Editing a minibinder against an Akkermansia MarR regulator

The target is a MarR-family transcriptional regulator from Akkermansia, or possibly one domain of it. Its binding site is mostly helical, with a hydrophobic patch flanked by charged and polar side chains.

Target sequence: MADPFTISFLMKMITDRVDMMLTRGLTLERVTASQGRVLAYLMSRDGENVSQRDIERHLGVSHTTAKGIVQRLEQKGWVTTAFDSEDGRLKNVYLTDMSRGVHESICQQIGVIENTLLDGVPEESRSMLRDLLRRMYDNLK

Starting binder, 79 residues: SKIKKAKKKVRKEVKKFLSKLAEKYGLSKEEIDFYASLPLEDLDMIDDDDDDEDALDEAVYDVKDWMIWIELNLKQVNQ

Here is the predicted structure of the unmutated complex.
């Protein structure tokens, strides 16, 4: 029997599982998968100014969606916002001290996700898999 | 609860949607159960007693997104 799923549908199923695992690791923090991805991005860029527009581009979401995520994170105390002193059109997003406790949990959960995803994938196949996924990403730019 | 009622309403929508697709594409019970599990697992991540409106809104969005993806997949693989 032919595979009942397109590759794009397989990727959708995998991405959803990754999001669920991230959310599960952040349940006690009361953070959604989207909110967790924004926090992870901000943590990866720690020490840099990150604007709401940077978040839009990184997550591939609309201005309205990014604004909503940032507002919820600010309401929950995970981030603060302020307009950039040198370019007043940029709304910068900053991690709060409260975010520090979540950083280690996010990093650990990303490790768990990666290990689970690759379970049963032979080591010799992993570099090819990475190259194929990168090629597919580049095709959609 | 308010969240429990919302989840029940969404489950009915998924069931109705998949019934239509099952008729159109001749899906087995096993296939229907599998496709249903995809959006419903997102809903099941939300505690019935939780008052987190953000989590509910994201789950409802994800369910609608799943219904689109399921229909597109079935169309492509049955061509």
């Amino acid at each position: 029997m032919a595979d009942p799923f397109t590759i794009s549908f397989l990727m959708k199923m995998i991405t959803d599982r990754v999001d669920m695992m991230l959310t599960r690791g952040l349940t006690l923090e009361r953070v959604t998968a989207s909110q967790g991805r924004v926090l992870a991005y901000l943590m990866s860029r720690d020490g840099e100014n990150v604007s709401q527009r940077d978040i839009e581009r990184h997550l591939g979401v609309s201005h309205t969606t990014a604004k909503g995520i940032v507002q919820r994170l600010e309401q929950k105390g995970w981030v603060t916002t302020a307009f950039d002193s040198e370019d007043g059109r940029l709304k910068n997003v900053y991690l709060t001290d409260m975010s520090r406790g979540v950083h280690e949990s996010i990093c650990q959960q990303i490790g768990v996700i990666e290990n689970t995803l690759l379970d049963g994938v032979p080591e010799e196949s992993r570099s090819m898999l990475r190259d194929l996924l990168r090629r597919m990403y580049d095709n959609l730019k | 609860s308010k969240i429990k009622k919302a989840k029940k309403k969404v489950r009915k929508e998924v069931k109705k949607f998949l019934s239509k697709l099952a008729e159109k594409y001749g899906l087995s019970k096993e296939e229907i159960d599998f496709y249903a599990s995809l959006p419903l697992e997102d809903l099941d991540m939300i505690d019935d007693d939780d008052d987190d409106e953000d989590a509910l809104d994201e789950a409802v969005y994800d369910v609608k997104d799943w219904m689109i993806w399921i229909e597109l997949n079935l169309k492509q693989v049955n061509q």

Every structure and binding outcome here comes from a prediction, and none from a measurement.

At the start, the binder's second and third helices cover target F5, F9 and M13, while its acidic side chains pair with target K12, R17 and R72. Each mutant is made from the parent sequence, the best design so far. Edited positions always belong to the binder.

1. E to W at position 41, D to E at 54 and V to F at 77 give lower predicted affinity than the parent sequence. W41 keeps the contact with target M20 but loses the salt bridge to target R17. E54 still pairs with target R72 without packing against it. F77 adds target T6, apparently too little to compensate.

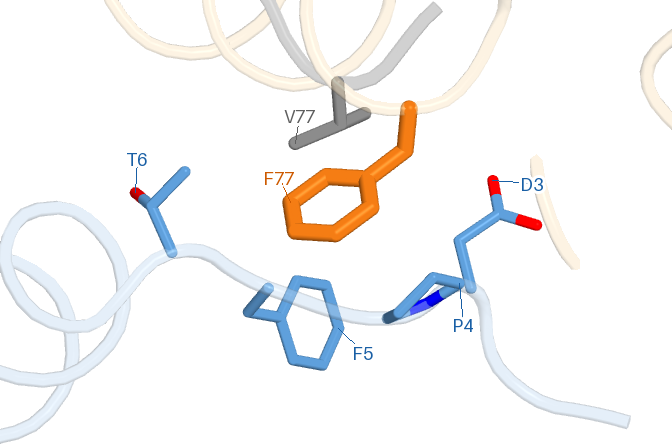
V to F at 77 beside target D3, P4, F5 and T6, with the old side chain gray, the new one orange and target residues blue. Each close-up shows one of several predicted models, with close polar atoms joined by dashes; a bond that most other predictions lack is treated as absent in the text.

2. The mutant with Y to F at position 35, D to K at 42 and W to H at 69 is predicted to bind about equally. K42 turns a like-charge encounter with target D16 into a salt bridge. F35 keeps the same partners, and H69 holds target F9 and K12 but loses S8. Gains and losses may cancel, and the parent sequence stays.

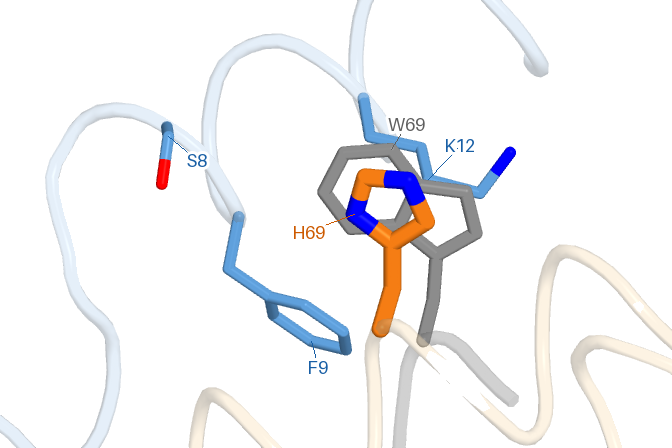
W to H at 69, with target S8, F9 and K12.

3. From what the model says, K to F at position 9, D to E at 54 and N to Y at 73 likely diminish binding greatly. Binder N73 normally hydrogen-bonds to the backbone of target P4 and T6, where tyrosine may be too bulky. The mutant cannot be placed reliably, so its contacts are unknown.

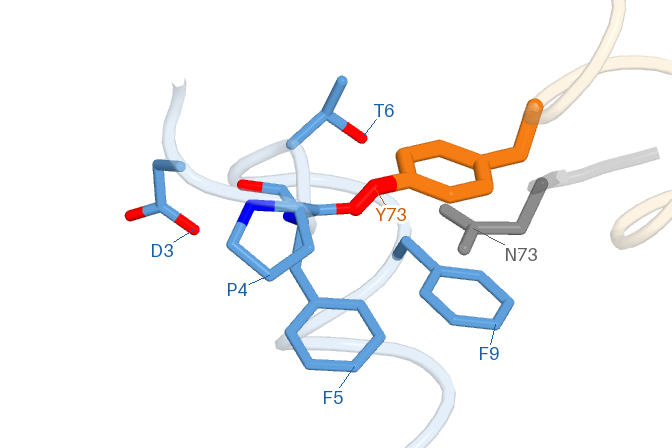
N to Y at 73, with target P4, F5, T6 and F9.

4. N to I at position 73 and Q to A at 76 make a far weaker predicted binder. Isoleucine cannot supply asparagine's side-chain hydrogen bonds, and alanine may fall short of target T6, which Q76 touches. No dependable complex emerges to confirm either idea.

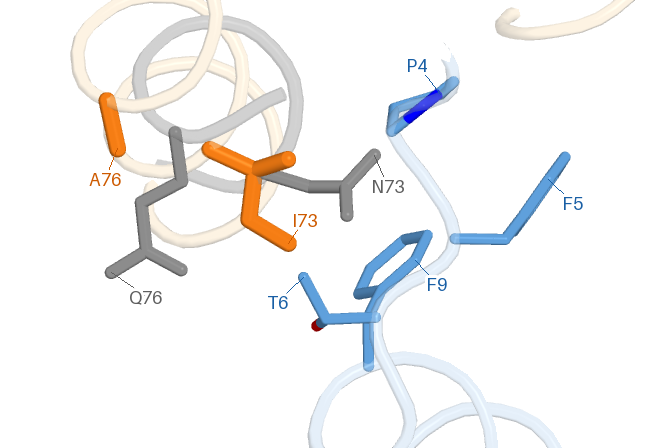
N to I at 73 and Q to A at 76, with target P4, F5, T6 and F9.

5. With D to N at position 42 and M to V at 45, the modelled mutant may well bind as tightly as the parent sequence. Neutral N42 hydrogen-bonds to target D16 and touches target M20, while V45 trades target R24 for M20. Removing the like charge brings no net gain here, and neither edit is kept.

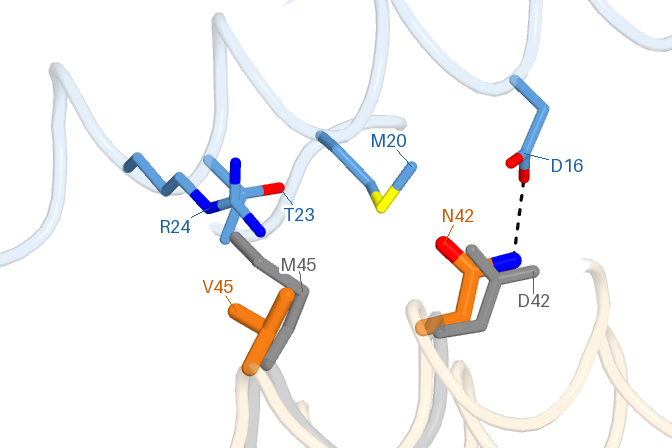
M to V at 45 and D to N at 42, with target D16, M20, T23 and R24.

6. According to the prediction, Y to L at position 35, D to E at 54 and W to F at 66 make binding far worse. Binder W66 spans target F9, K12, M13 and D16, and binder Y35 meets target F5 and F9. Smaller side chains may underfill this patch, though the mutant's placement is uncertain.

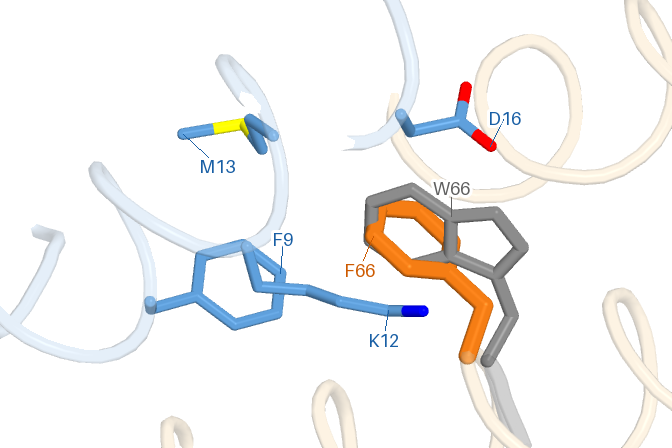
W to F at 66, overlaid on the earlier design's pose, with target F9, K12, M13 and D16.

7. E to D at position 58 and I to V at 70 lower the predicted affinity. The shorter D58 hydrogen-bonds to target T32 instead of S34, while V70 still touches target F9. Binder L38 also moves from target F9 and M13 to D16 and M20, possibly leaving the hydrophobic patch less covered.

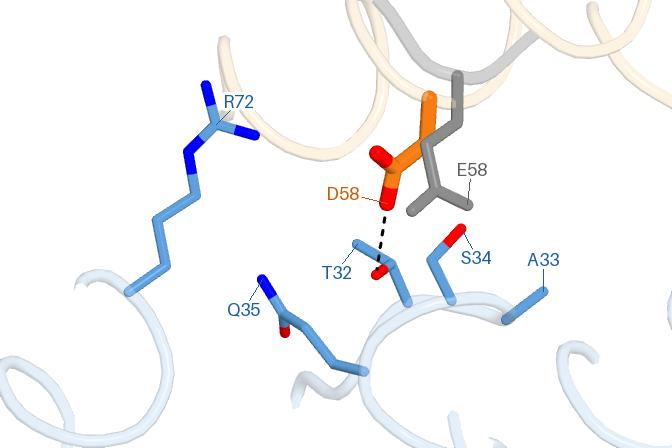
E to D at 58, with target T32, A33, S34, Q35 and R72.

8. The mutant with E to I at position 13, D to H at 42 and Y to A at 61 is predicted to bind better. H42, on the second helix, replaces the like-charge encounter with a hydrogen bond to target D16 and rests against target D16 and M20. Positions 13 and 61 make no lasting target contact, so histidine is the likeliest contributor, though it is not isolated. All three edits carry forward.

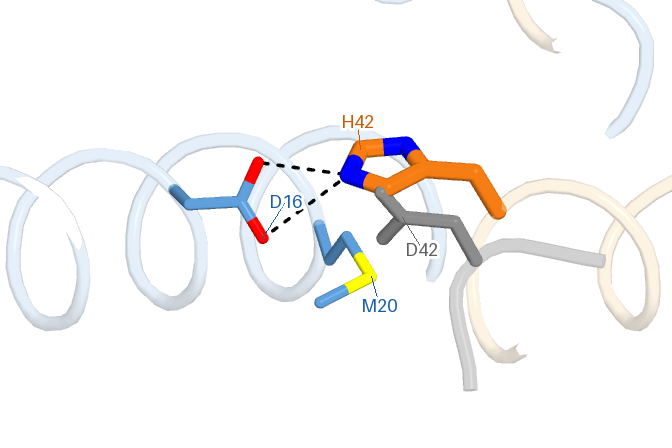
D to H at 42, with target D16 and M20.

9. The model suggests that E to G at position 41 and I to V at 68 have no real effect on binding. Glycine gives up the salt bridge to target R17 and only grazes target M20, while position 68 stays off the interface. That bridge therefore looks dispensable. The parent sequence is unchanged.

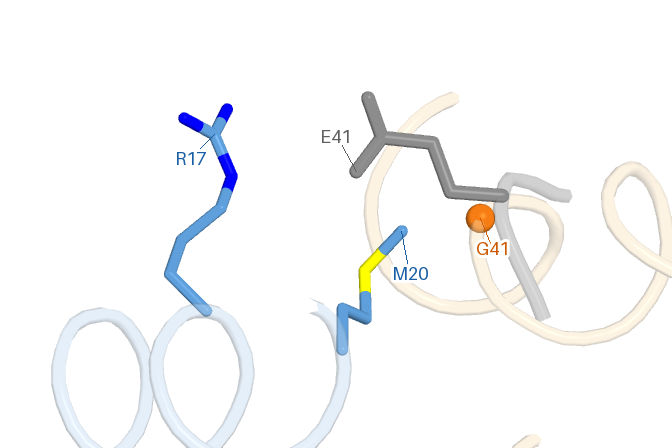
E to G at 41, with target R17 and M20.

10. E to G at position 41, D to S at 62 and N to H at 73 make a stronger predicted binder. H73 lies against target F5 and F9 without asparagine's hydrogen bonds, and its ring may suit these aromatic neighbours. G41 again loses its bridge, S62 has no steady target partner, and several other contacts disappear, so contacts alone do not explain the gain. This becomes the parent sequence.

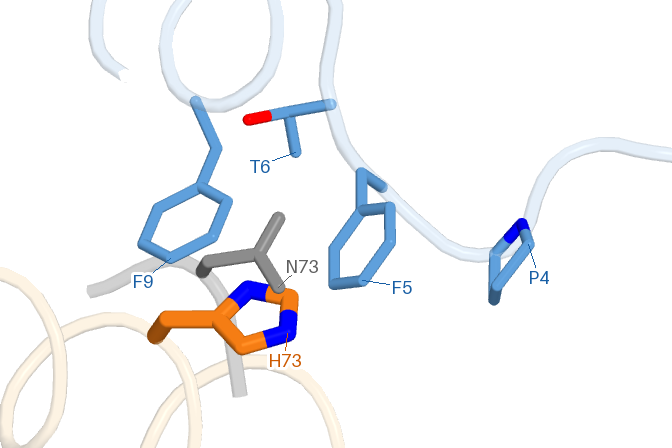
N to H at 73, with target P4, F5, T6 and F9.

11. With D to E at position 50, W to N at 69 and H to A at 73, the modelled mutant may well bind far less tightly. It removes two rings from target F9 and lengthens a loop residue that pairs with target R30. Lost ring packing is a plausible cause, but there is no trustworthy bound structure to inspect.

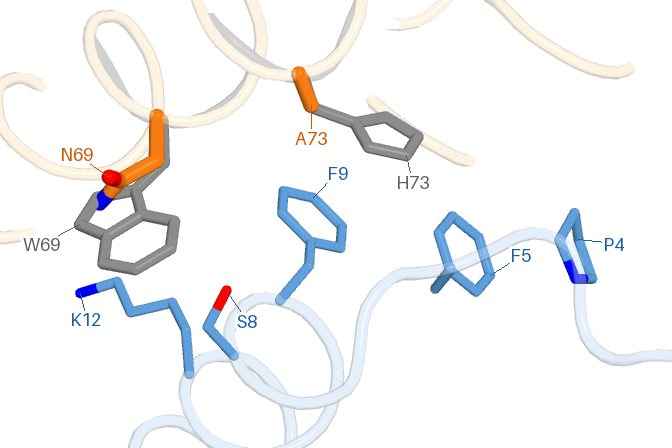
H to A at 73 and W to N at 69, overlaid on the earlier design's pose, with target F5, S8, F9 and K12.

12. According to the prediction, H to E at position 42, D to E at 51 and H to N at 73 make binding worse. E42 puts negative charge back beside target D16, and E51 loses the salt bridge to target R30. N73 regains its hydrogen bonds to the target backbone, which does not rescue the mutant.

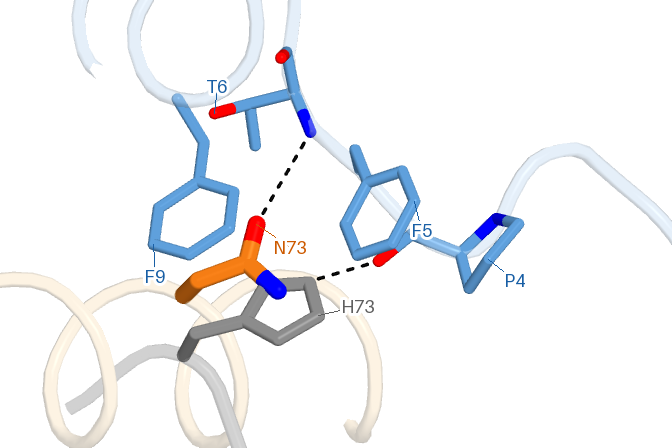
H to N at 73, with target P4, F5, T6 and F9.

13. L to Q at position 38, D to V at 54 and W to L at 69 give much lower predicted affinity. V54 touches target G68 and I69, giving up salt bridges to target R72 and K76 and a hydrogen bond to target Q35. Binder D65 also loses target K12. Q38 meets target M13 and L69 retains target F9 and K12, so the polar losses seem the likelier cause.

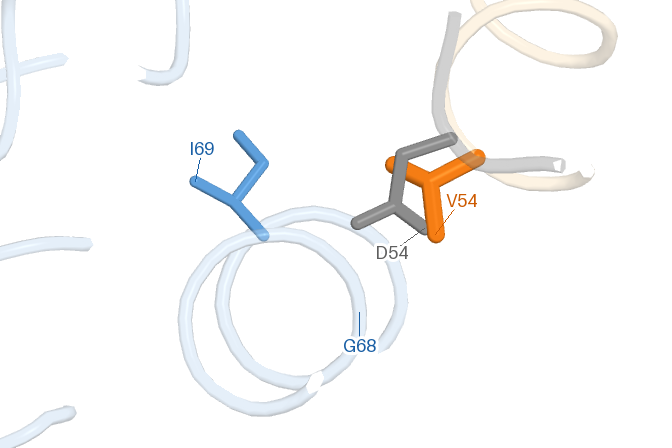
D to V at 54, with the old binder overlaid on the new pose beside target G68 and I69.

14. The mutant with R to K at position 11 and P to A at 39 is predicted to bind better. Neither position contacts the target steadily, so the effect is probably indirect. Replacing proline may relax the second helix, where L38 gains target F9 and H42 gains target D19 and a hydrogen bond to the target D16 backbone, although some other packing is lost. Both edits carry forward.

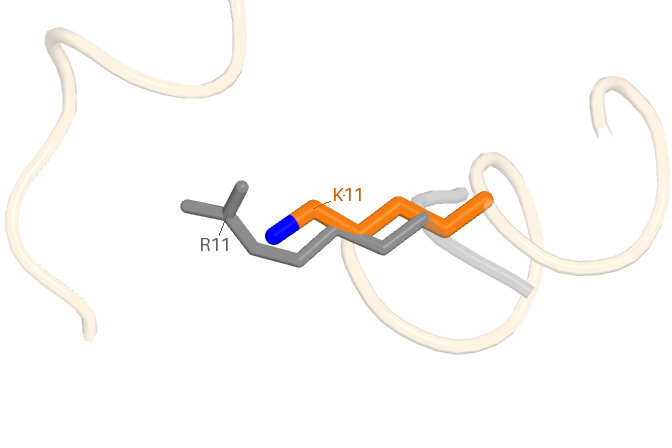
R to K at 11, with no target residue near enough to draw.

15. From what the model says, F to L at position 34, H to E at 42 and W to F at 66 likely diminish binding sharply. L34 still meets target F5, and F66 keeps tryptophan's packing partners. However, target D16 loses its hydrogen bonds from both H42 and W66 and now faces another acid, which may explain the drop.

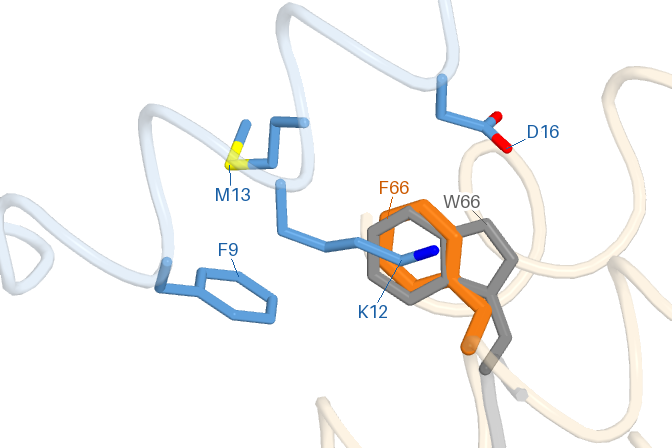
W to F at 66, with target F9, K12, M13 and D16.

16. F to M at position 34, W to D at 69 and V to W at 77 make a weaker predicted binder. D69 leaves target S8 and F9 and pairs with target K12, while binder D65 loses that same bridge. M34 keeps target F5 and W77 engages target D3 and P4, apparently without offsetting the lost ring.

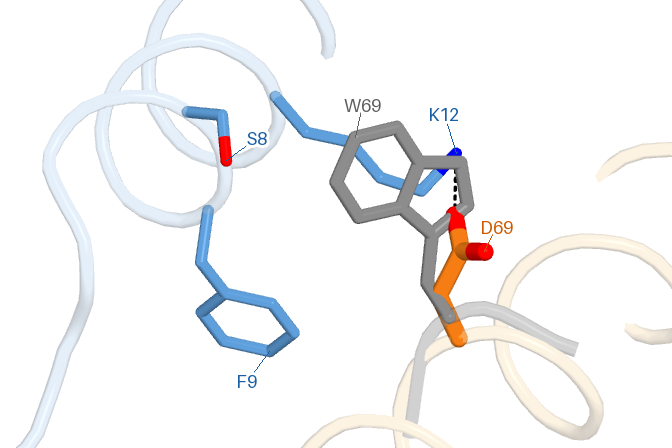
W to D at 69, with target S8, F9 and K12.

The best design is mutant 14, which also carries the edits of mutants 8 and 10. Its interface is modelled with confidence, and it is predicted to bind far better than the start.

Final sequence: SKIKKAKKKVKKIVKKFLSKLAEKYGLSKEEIDFYASLALGHLDMIDDDDDDEDALDEAVASVKDWMIWIELHLKQVNQ

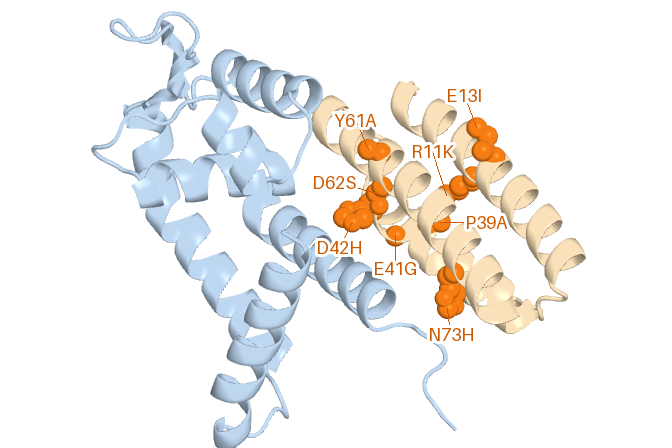
The final complex, with the target pale blue, the binder pale orange and side chains that differ from the start as orange spheres.

What does this target want? Every mutant combines edits, so preferences at single positions are inferences. The predictions favor rings at binder positions 66, 69 and 73 over target F5, F9 and M13, supported by binder F34 and L38, with binder M45 covering target M20, T23 and R24. Tryptophan at 66 and histidine at 42 each combine packing with hydrogen bonding to target D16. Around this core, they favor binder acids: D50 and D51 for target R30, D54 for target R72 and K76, E58 for target T32 and S34, and D65 for target K12.

The predictions disfavor mutants with an acid at 42, phenylalanine at 66, no ring at 69, glutamate or valine at 54, or tyrosine, isoleucine or alanine at 73.